# Side-chain swaps in a minibinder against a MarR family transcriptional regulator

The target was a MarR family transcriptional regulator.

Target sequence: MSRPRLGYLLKHANLRLSELVGAALAPYGIDGREFAVLALLDSPVPMSQLDAARRLGIDRTTMVAMVDALERKDLVRRRPHPDDRRKNVVEPTERGHRTLGGARIAVDAAEEEFLSALSGGDAGLLRDVLERLVPPPAG

Starting minibinder: MSEEEKKLKELFSPVADVSDVLIKENAIAITARKGGELYNITITPSEESYESVGKGVKIKSVGADPSKSVKEIAEDILNMSEEELEELRKKMFQ

Structure prediction before any mutation:
Amino acid sequence: MSRPRLGYLLKHANLRLSELVGAALAPYGIDGREFAVLALLDSPVPMSQLDAARRLGIDRTTMVAMVDALERKDLVRRRPHPDDRRKNVVEPTERGHRTLGGARIAVDAAEEEFLSALSGGDAGLLRDVLERLVPPPAG
Amino acid sequence: MSEEEKKLKELFSPVADVSDVLIKENAIAITARKGGELYNITITPSEESYESVGKGVKIKSVGADPSKSVKEIAEDILNMSEEELEELRKKMFQ
């Protein structure tokens, strides 16, 4: 019997993880990509939409749409950049911080569930090897 | 924090160290500590309740009247008798 190709394994592992994370996030009214954006913007340093798109590997148009959706949910706001008023920074609102706080706990638990078939040693190794394979975010 | 969220937080505070209550369209989300354990609780318009356990956390989904909006559920909780409230707290923290 031939082993599944690596692309198959990664795709289906990610599909299962995404399903668990999506279920964990549903009560918070956000999806996994919106969670990633919100979590990235939770930073003491102001971040532009362009910088956020670069760090997440998301095209500019998709990032604008995601920030628009989060703004409509009152989870982020746009403000003029302190060093360049022609640019906007995006940051969480108070409601965004609180949503992120609860959502992080739920996502951590979903990831633990995903990893639950593995020993703690294997789960740690999986994280380490994936980090070596995944290029660091641009930026 | 909304007035309703503050009232709900006060309502649950006698039995746990509640750090946040958040009324969302899909759920009321509560973060609290009790007996050294972190609780991440959602009250949802659903017939079923669910519990799972993460590392150092209890994840609970507490079902409420599935025919009601989350806002209506929040109002119902604020108007519960002491007996009803004690039953809810039990579902949340036990």

All structures and binding changes were computed by a model that scored predicted interfaces, and none was measured.

## T31→I and N40→G

The first mutant combined T31→I with N40→G and scored far below the starting design. Binder N40, on strand 3, had hydrogen-bonded to target Y28 and the backbone of G102 while resting against I105. Binder T31, on strand 2, had only grazed target G102 and I105. The mutant could not be placed reliably on the target. Glycine has no side chain to make the asparagine's bonds and tends to loosen a strand, which made N40→G the likelier cause, although neither swap was tested alone.

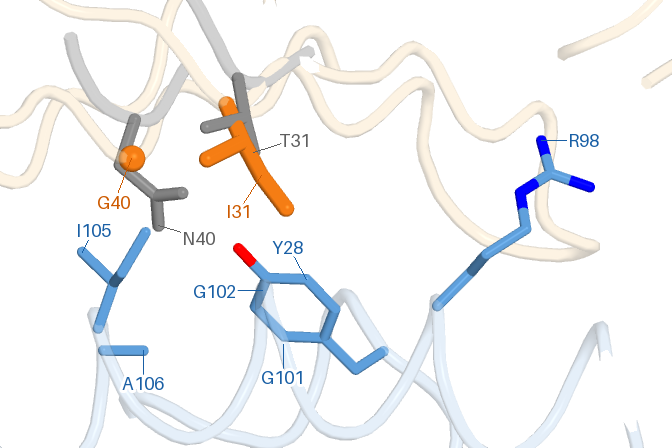
T31→I and N40→G near target Y28, G102 and I105, with old side chains in gray, new ones in orange and target residues in blue. Only one of the repeated predictions is pictured each time, with dashes for its possible hydrogen bonds; the discussion ignores those that don't recur across predictions.

## L38→K

L38→K, also made in the starting design, brought a predicted loss. The strand 3 leucine had lain against target I105, whereas the lysine found no lasting partner. New packing elsewhere, of binder K55 against target E112 and binder V57 against target I105, did not compensate. A charged side chain was probably a poorer neighbor than leucine for the nonpolar isoleucine.

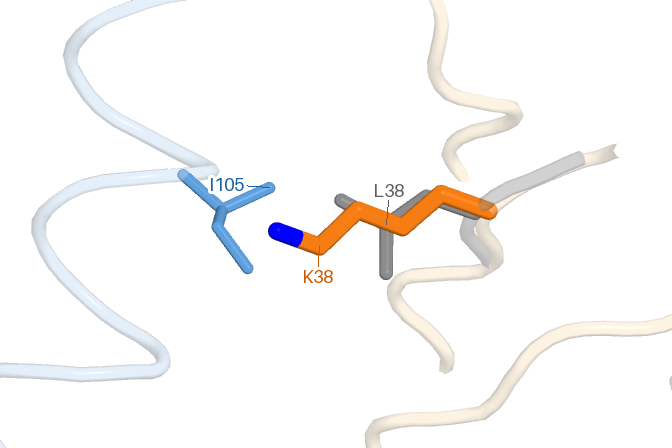
L38→K beside target I105.

## G54→L

With G54→L, the binder ranked far lower than the start. The glycine, on strand 4, had made only glancing contact with target E112, and the leucine mutant gave no trustworthy model of the complex. So faint a contact did not explain the result. Leucine may have been too bulky for the site, or the fold may have needed backbone angles that glycine adopts more easily.

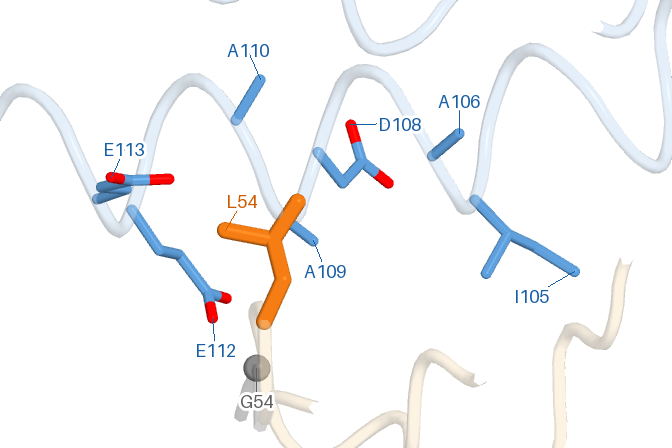
G54→L laid onto the earlier design's pose, near target I105, A109 and E112.

## I23→W and A29→W

Introducing I23→W and A29→W together was expected to hurt binding severely. Binder I23, on strand 1, had formed a backbone hydrogen bond with target R95, and binder A29, on strand 2, had sat against target Y28. The mutant's position on the target was uncertain. A backbone bond does not call for a particular side chain, whereas a close alanine contact leaves little room for an indole ring. Crowding at position 29 was therefore plausible, though either tryptophan could have contributed.

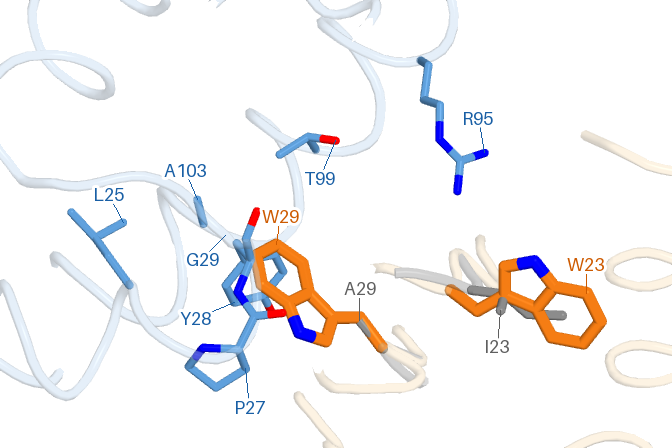
I23→W and A29→W laid onto the earlier design's pose, near target P27, Y28, R95 and T99.

## K55→L

The swap K55→L produced a large predicted loss. This binder loop residue had been linked to target E112 by a backbone hydrogen bond, and no dependable interface emerged after its replacement. Leucine could in principle have made the same bond, so the contact alone was no explanation. The lysine's positive charge may have suited the acidic target surface nearby.

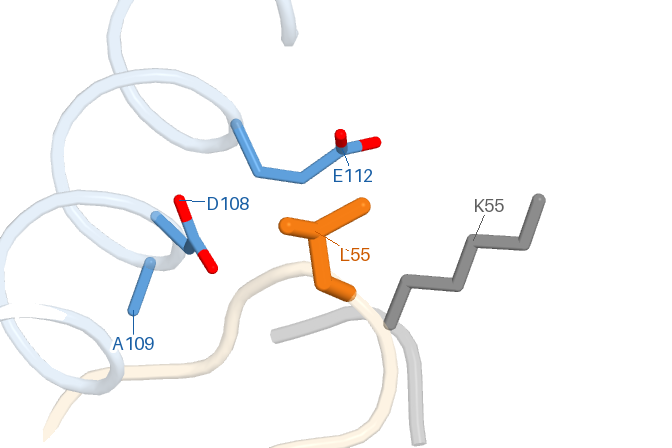
K55→L with target D108, A109 and E112.

## D20→E

The D20→E mutant scored far below the start, which remained the best design so far. Binder D20, on strand 1, had lain against target R98 and formed a salt bridge with it. Glutamate preserved the charge, yet the mutant could not be docked with any certainty. Negative charge was evidently not sufficient here, and the extra methylene may have carried the carboxylate out of its favored position.

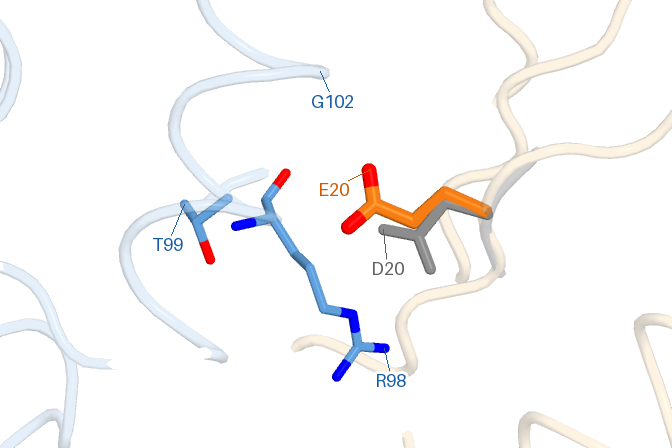
D20→E laid onto the earlier design's pose, with target R98, T99 and G102.

## T44→Q and S61→Y

Together, T44→Q and S61→Y ranked higher than the start, and both were carried forward. Neither binder T44, on strand 3, nor S61, on strand 5, had made a persistent target contact. Afterward the glutamine brushed target P27, and the tyrosine lightly met target A24 and P27. The longer side chains may have extended the rim of the interface, although their contributions were not separated.

Elsewhere, binder K55 exchanged its backbone bond to target E112 for a packing contact, binder L22 lost contact with target T99, and binder K24 lost its bond to the backbone of target Y28. With such light additions set against these losses, the contacts explained the gain only in part.

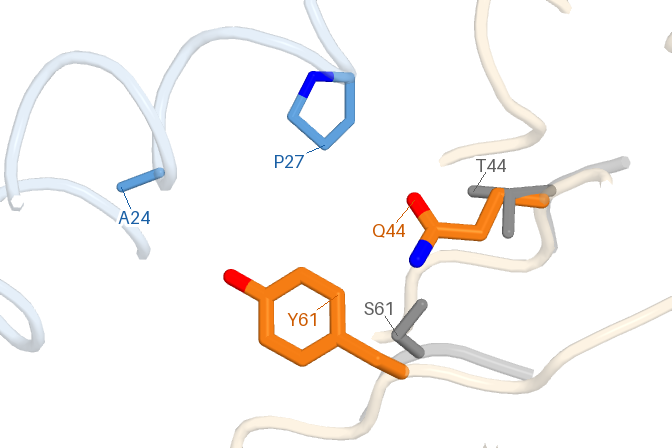
T44→Q and S61→Y beside target A24 and P27.

## D20→L and K24→A

Adding D20→L and K24→A gave a predicted gain, and this mutant became the best design so far. Binder L20 gave up the salt bridge to target R98 but lay against both R98 and G101. In the loop after strand 1, binder K24 had contacted target Y28 and hydrogen-bonded to T99, while holding its positive charge close to target R95. Alanine kept only the Y28 contact, so relief of charge repulsion was a possible source of the gain, though this pair alone could not show which swap helped.

Binder L22 also regained target T99, binder E25 met target G29, and binder N26 formed a bond between its backbone and that of target P27. The packing of binder K55 against target E112 disappeared.

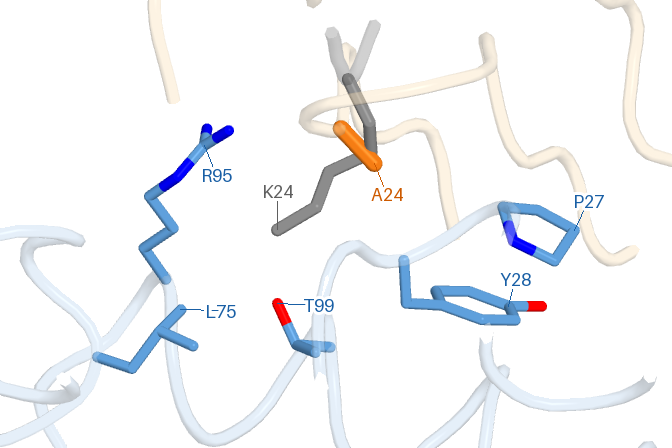
K24→A near target P27, Y28, R95 and T99.

## E5→A

By the score, E5→A was far inferior to the best design so far. From helix 1, binder E5 had formed salt bridges with target R95 and R98, and without it no convincing complex was modelled. Because the swap was made alone, it pointed directly to this glutamate. Its carboxylate probably tied the helix to the target's arginines, which a short, neutral alanine could not do.

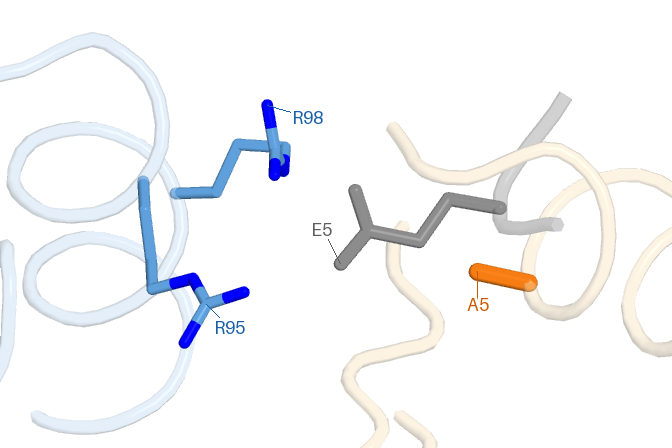
E5→A with target R95 and R98.

## I23→L and A29→R

The mutant carrying I23→L and A29→R ranked far lower than the best design so far. Its placement was too uncertain to tell what became of the backbone bond from binder I23 to target R95, or the contact between binder A29 and target Y28. Leucine was the milder change chemically, while arginine, like tryptophan before it, put a large side chain where a methyl group had fitted. This again suggested limited room at position 29, although position 23 had changed on both occasions.

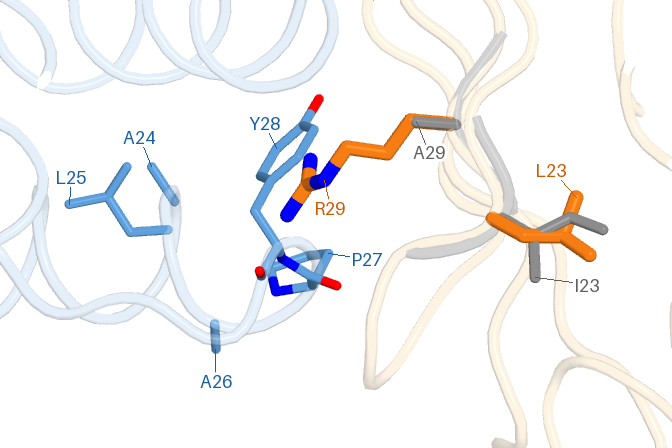
I23→L and A29→R laid onto the earlier design's pose, beside target A24 through Y28.

## A24→L and E25→K

A large predicted loss followed the adjacent loop swaps A24→L and E25→K. Binder A24 had rested against target Y28 and binder E25 against target G29, but the mutant had no well-defined binding position. Leucine might have crowded the tyrosine, and lysine returned a positive charge to a loop lying near basic target residues. These possibilities could not be told apart.

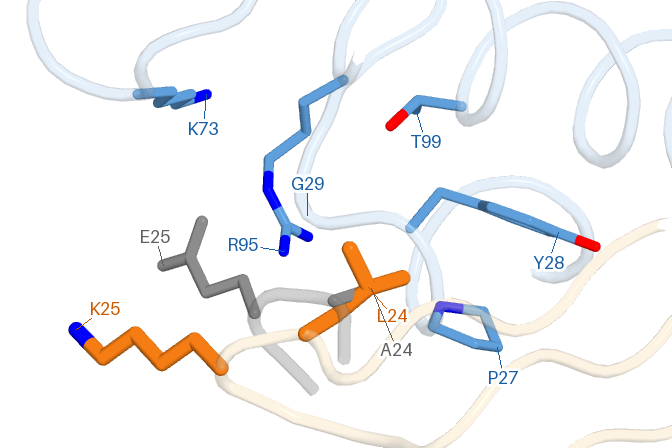
A24→L and E25→K near target Y28, G29, K73 and R95.

## L20→F and E25→Q

L20→F with E25→Q scored below the best design so far. Binder F20 stayed against target R98 but lacked the leucine's contact with G101, while binder Q25 met target G29 as the glutamate had. The visible loss was thus at position 20, where a rigid ring may have fitted less well. Removing the negative charge at position 25 could also have mattered without altering any contact.

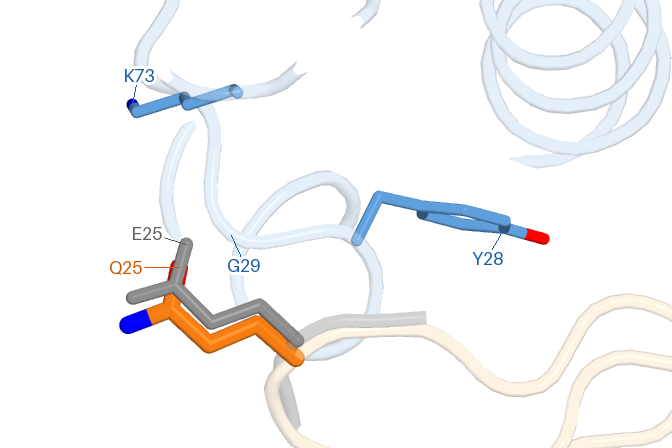
E25→Q with target Y28, G29 and K73.

## M1→R and A29→T

The combination of M1→R and A29→T was expected to hurt. At the binder's N terminus, M1 had leaned on target R98, whereas the arginine lay against target R95 and brought like charges together. Binder T29 retained the contact with target Y28, which binder L22 now also reached. However, binder N40 lost its hydrogen bonds to target Y28 and G102, and binder L20 lost contact with target G101. Repulsion at the terminus, or a disturbance around the tyrosine by the branched threonine, could have accounted for the result.

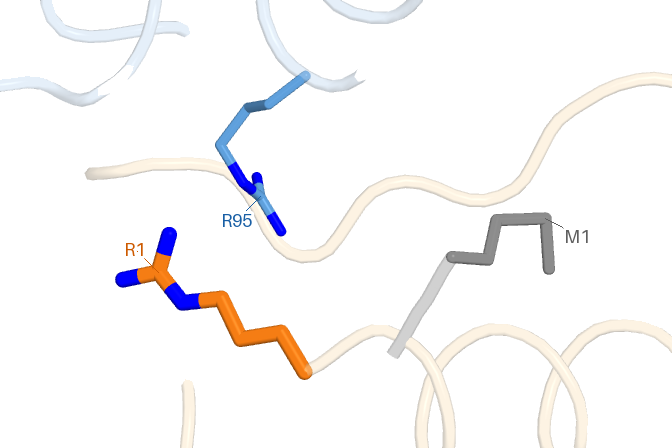
M1→R beside target R95, with the old binder laid onto the new pose.

## L20→D

Restoring aspartate through L20→D scored above the best design so far, and the swap was kept. Binder D20 recovered the salt bridge to target R98 and still lay against it, at the cost of the G101 contact. Binder M1 left target R98 and formed a backbone hydrogen bond with E94, while binder N40 lost its bond to target Y28. A short acidic side chain appeared to suit the arginine better than a hydrophobic one.

This mutant also clarified the earlier pairing of D20→L with K24→A. It differed from the design carrying just T44→Q and S61→Y only by K24→A and had surpassed it, so the earlier predicted gain could be credited to the alanine.

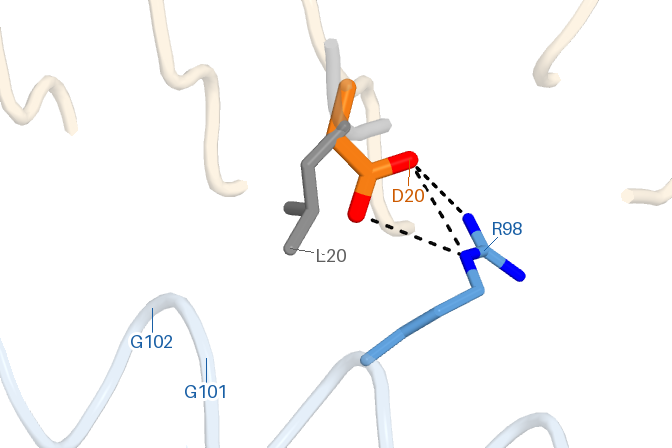
L20→D with target R98, G101 and G102.

## N26→V and V53→A

The pair N26→V and V53→A was inferior by the score to the best design so far. Binder N26 had hydrogen-bonded to the backbone of target A26. Valine, with no polar side-chain atoms, lost that bond but kept the packing and backbone bond with target P27. Nearby, binder A27 lost its own backbone bond to target P27, and binder A24 parted from target Y28. Renewed contacts of binder L38 with target I105 and binder N40 with target Y28 did not make up the difference.

Neither valine nor alanine at binder position 53, on strand 4, engaged the target consistently. The loop swap was therefore the likelier cause, though an effect of V53→A on the fold remained possible.

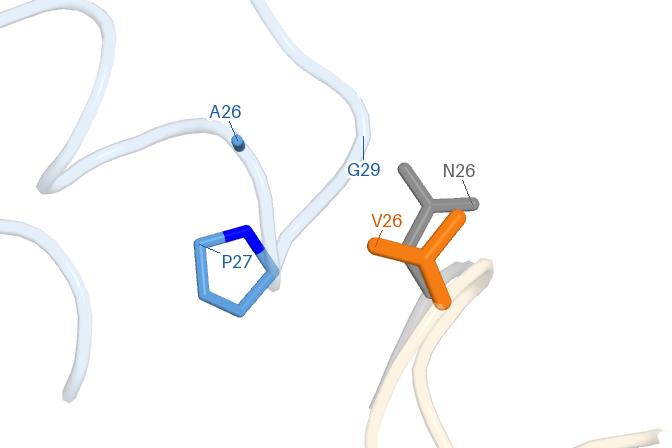
N26→V with target A26, P27 and G29.

## M1→R and N26→W

With M1→R and N26→W, the binder ranked far lower than the best design so far. Binder R1 lost the backbone bond to target E94 and settled against target R98, again pairing positive charges. Binder W26, like the valine, kept its contacts with target P27 but not the bond to target A26, and the backbone bond from binder A27 to target P27 vanished again. The repeated pattern suggested that asparagine helped position this loop, although each swap's share of the loss was unknown.

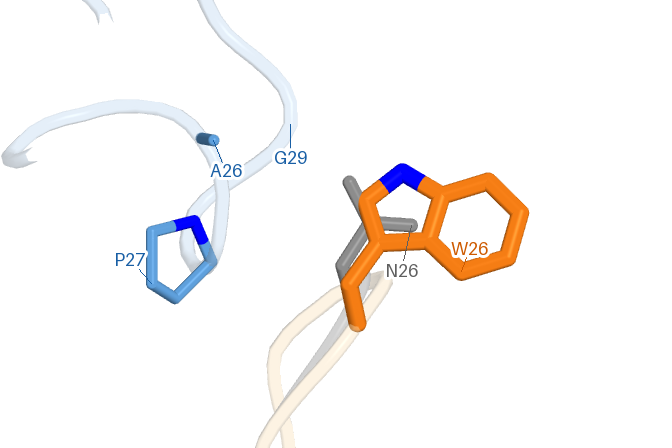
N26→W with target A26, P27 and G29.

## K24→A, T44→Q and S61→Y together

The best design overall was the one obtained after L20→D. It differed from the start by K24→A, T44→Q and S61→Y, ranked far higher, and had a confidently predicted interface.

Final minibinder: MSEEEKKLKELFSPVADVSDVLIAENAIAITARKGGELYNITIQPSEESYESVGKGVKIKYVGADPSKSVKEIAEDILNMSEEELEELRKKMFQ

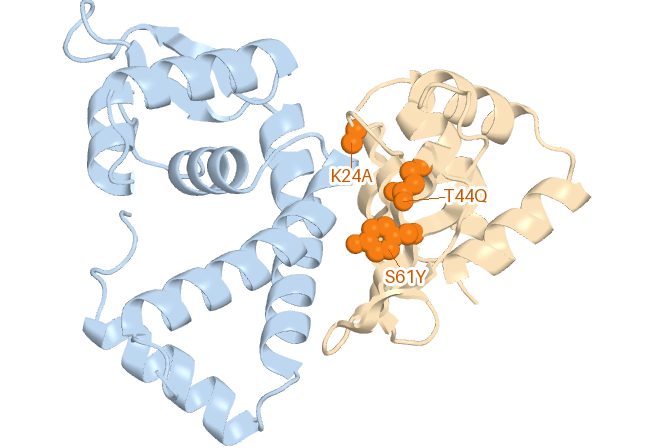
The whole final complex, with the target in pale blue, the binder in pale orange and the side chains from K24→A, T44→Q and S61→Y as orange spheres.

## What the predictions favored against this target

At the basic patch formed by target R95 and R98, the predictions favored well-placed acids: glutamate at binder position 5 and aspartate at position 20, where both glutamate and leucine scored lower. Binder V21 and I23 added backbone hydrogen bonds to these arginines, with L22 packed against them and target T99.

Around target P27 and Y28, the preferred binder residues were small. Alanine outranked lysine at position 24, and paired swaps gave less direct support for alanine at 29, glutamate at 25 and asparagines at 26 and 40, whose amides bonded to the target backbone. Larger residues were favored at the rim, where binder Q44 and Y61 were expected to help as a pair. Along the target helix bearing I105, A109 and E112, binder N40, I59 and K55 supplied the final contacts. Single swaps supported keeping binder G54, K55 and L38, although the leucine's contact was absent from the final model.

The predictions argued against stripping the acid from binder position 5 or putting leucine at 54 or 55. They also suggested avoiding positive charge beside the target's arginines, as at binder positions 1 and 24, bulky side chains facing target Y28, and the loss of either interface asparagine.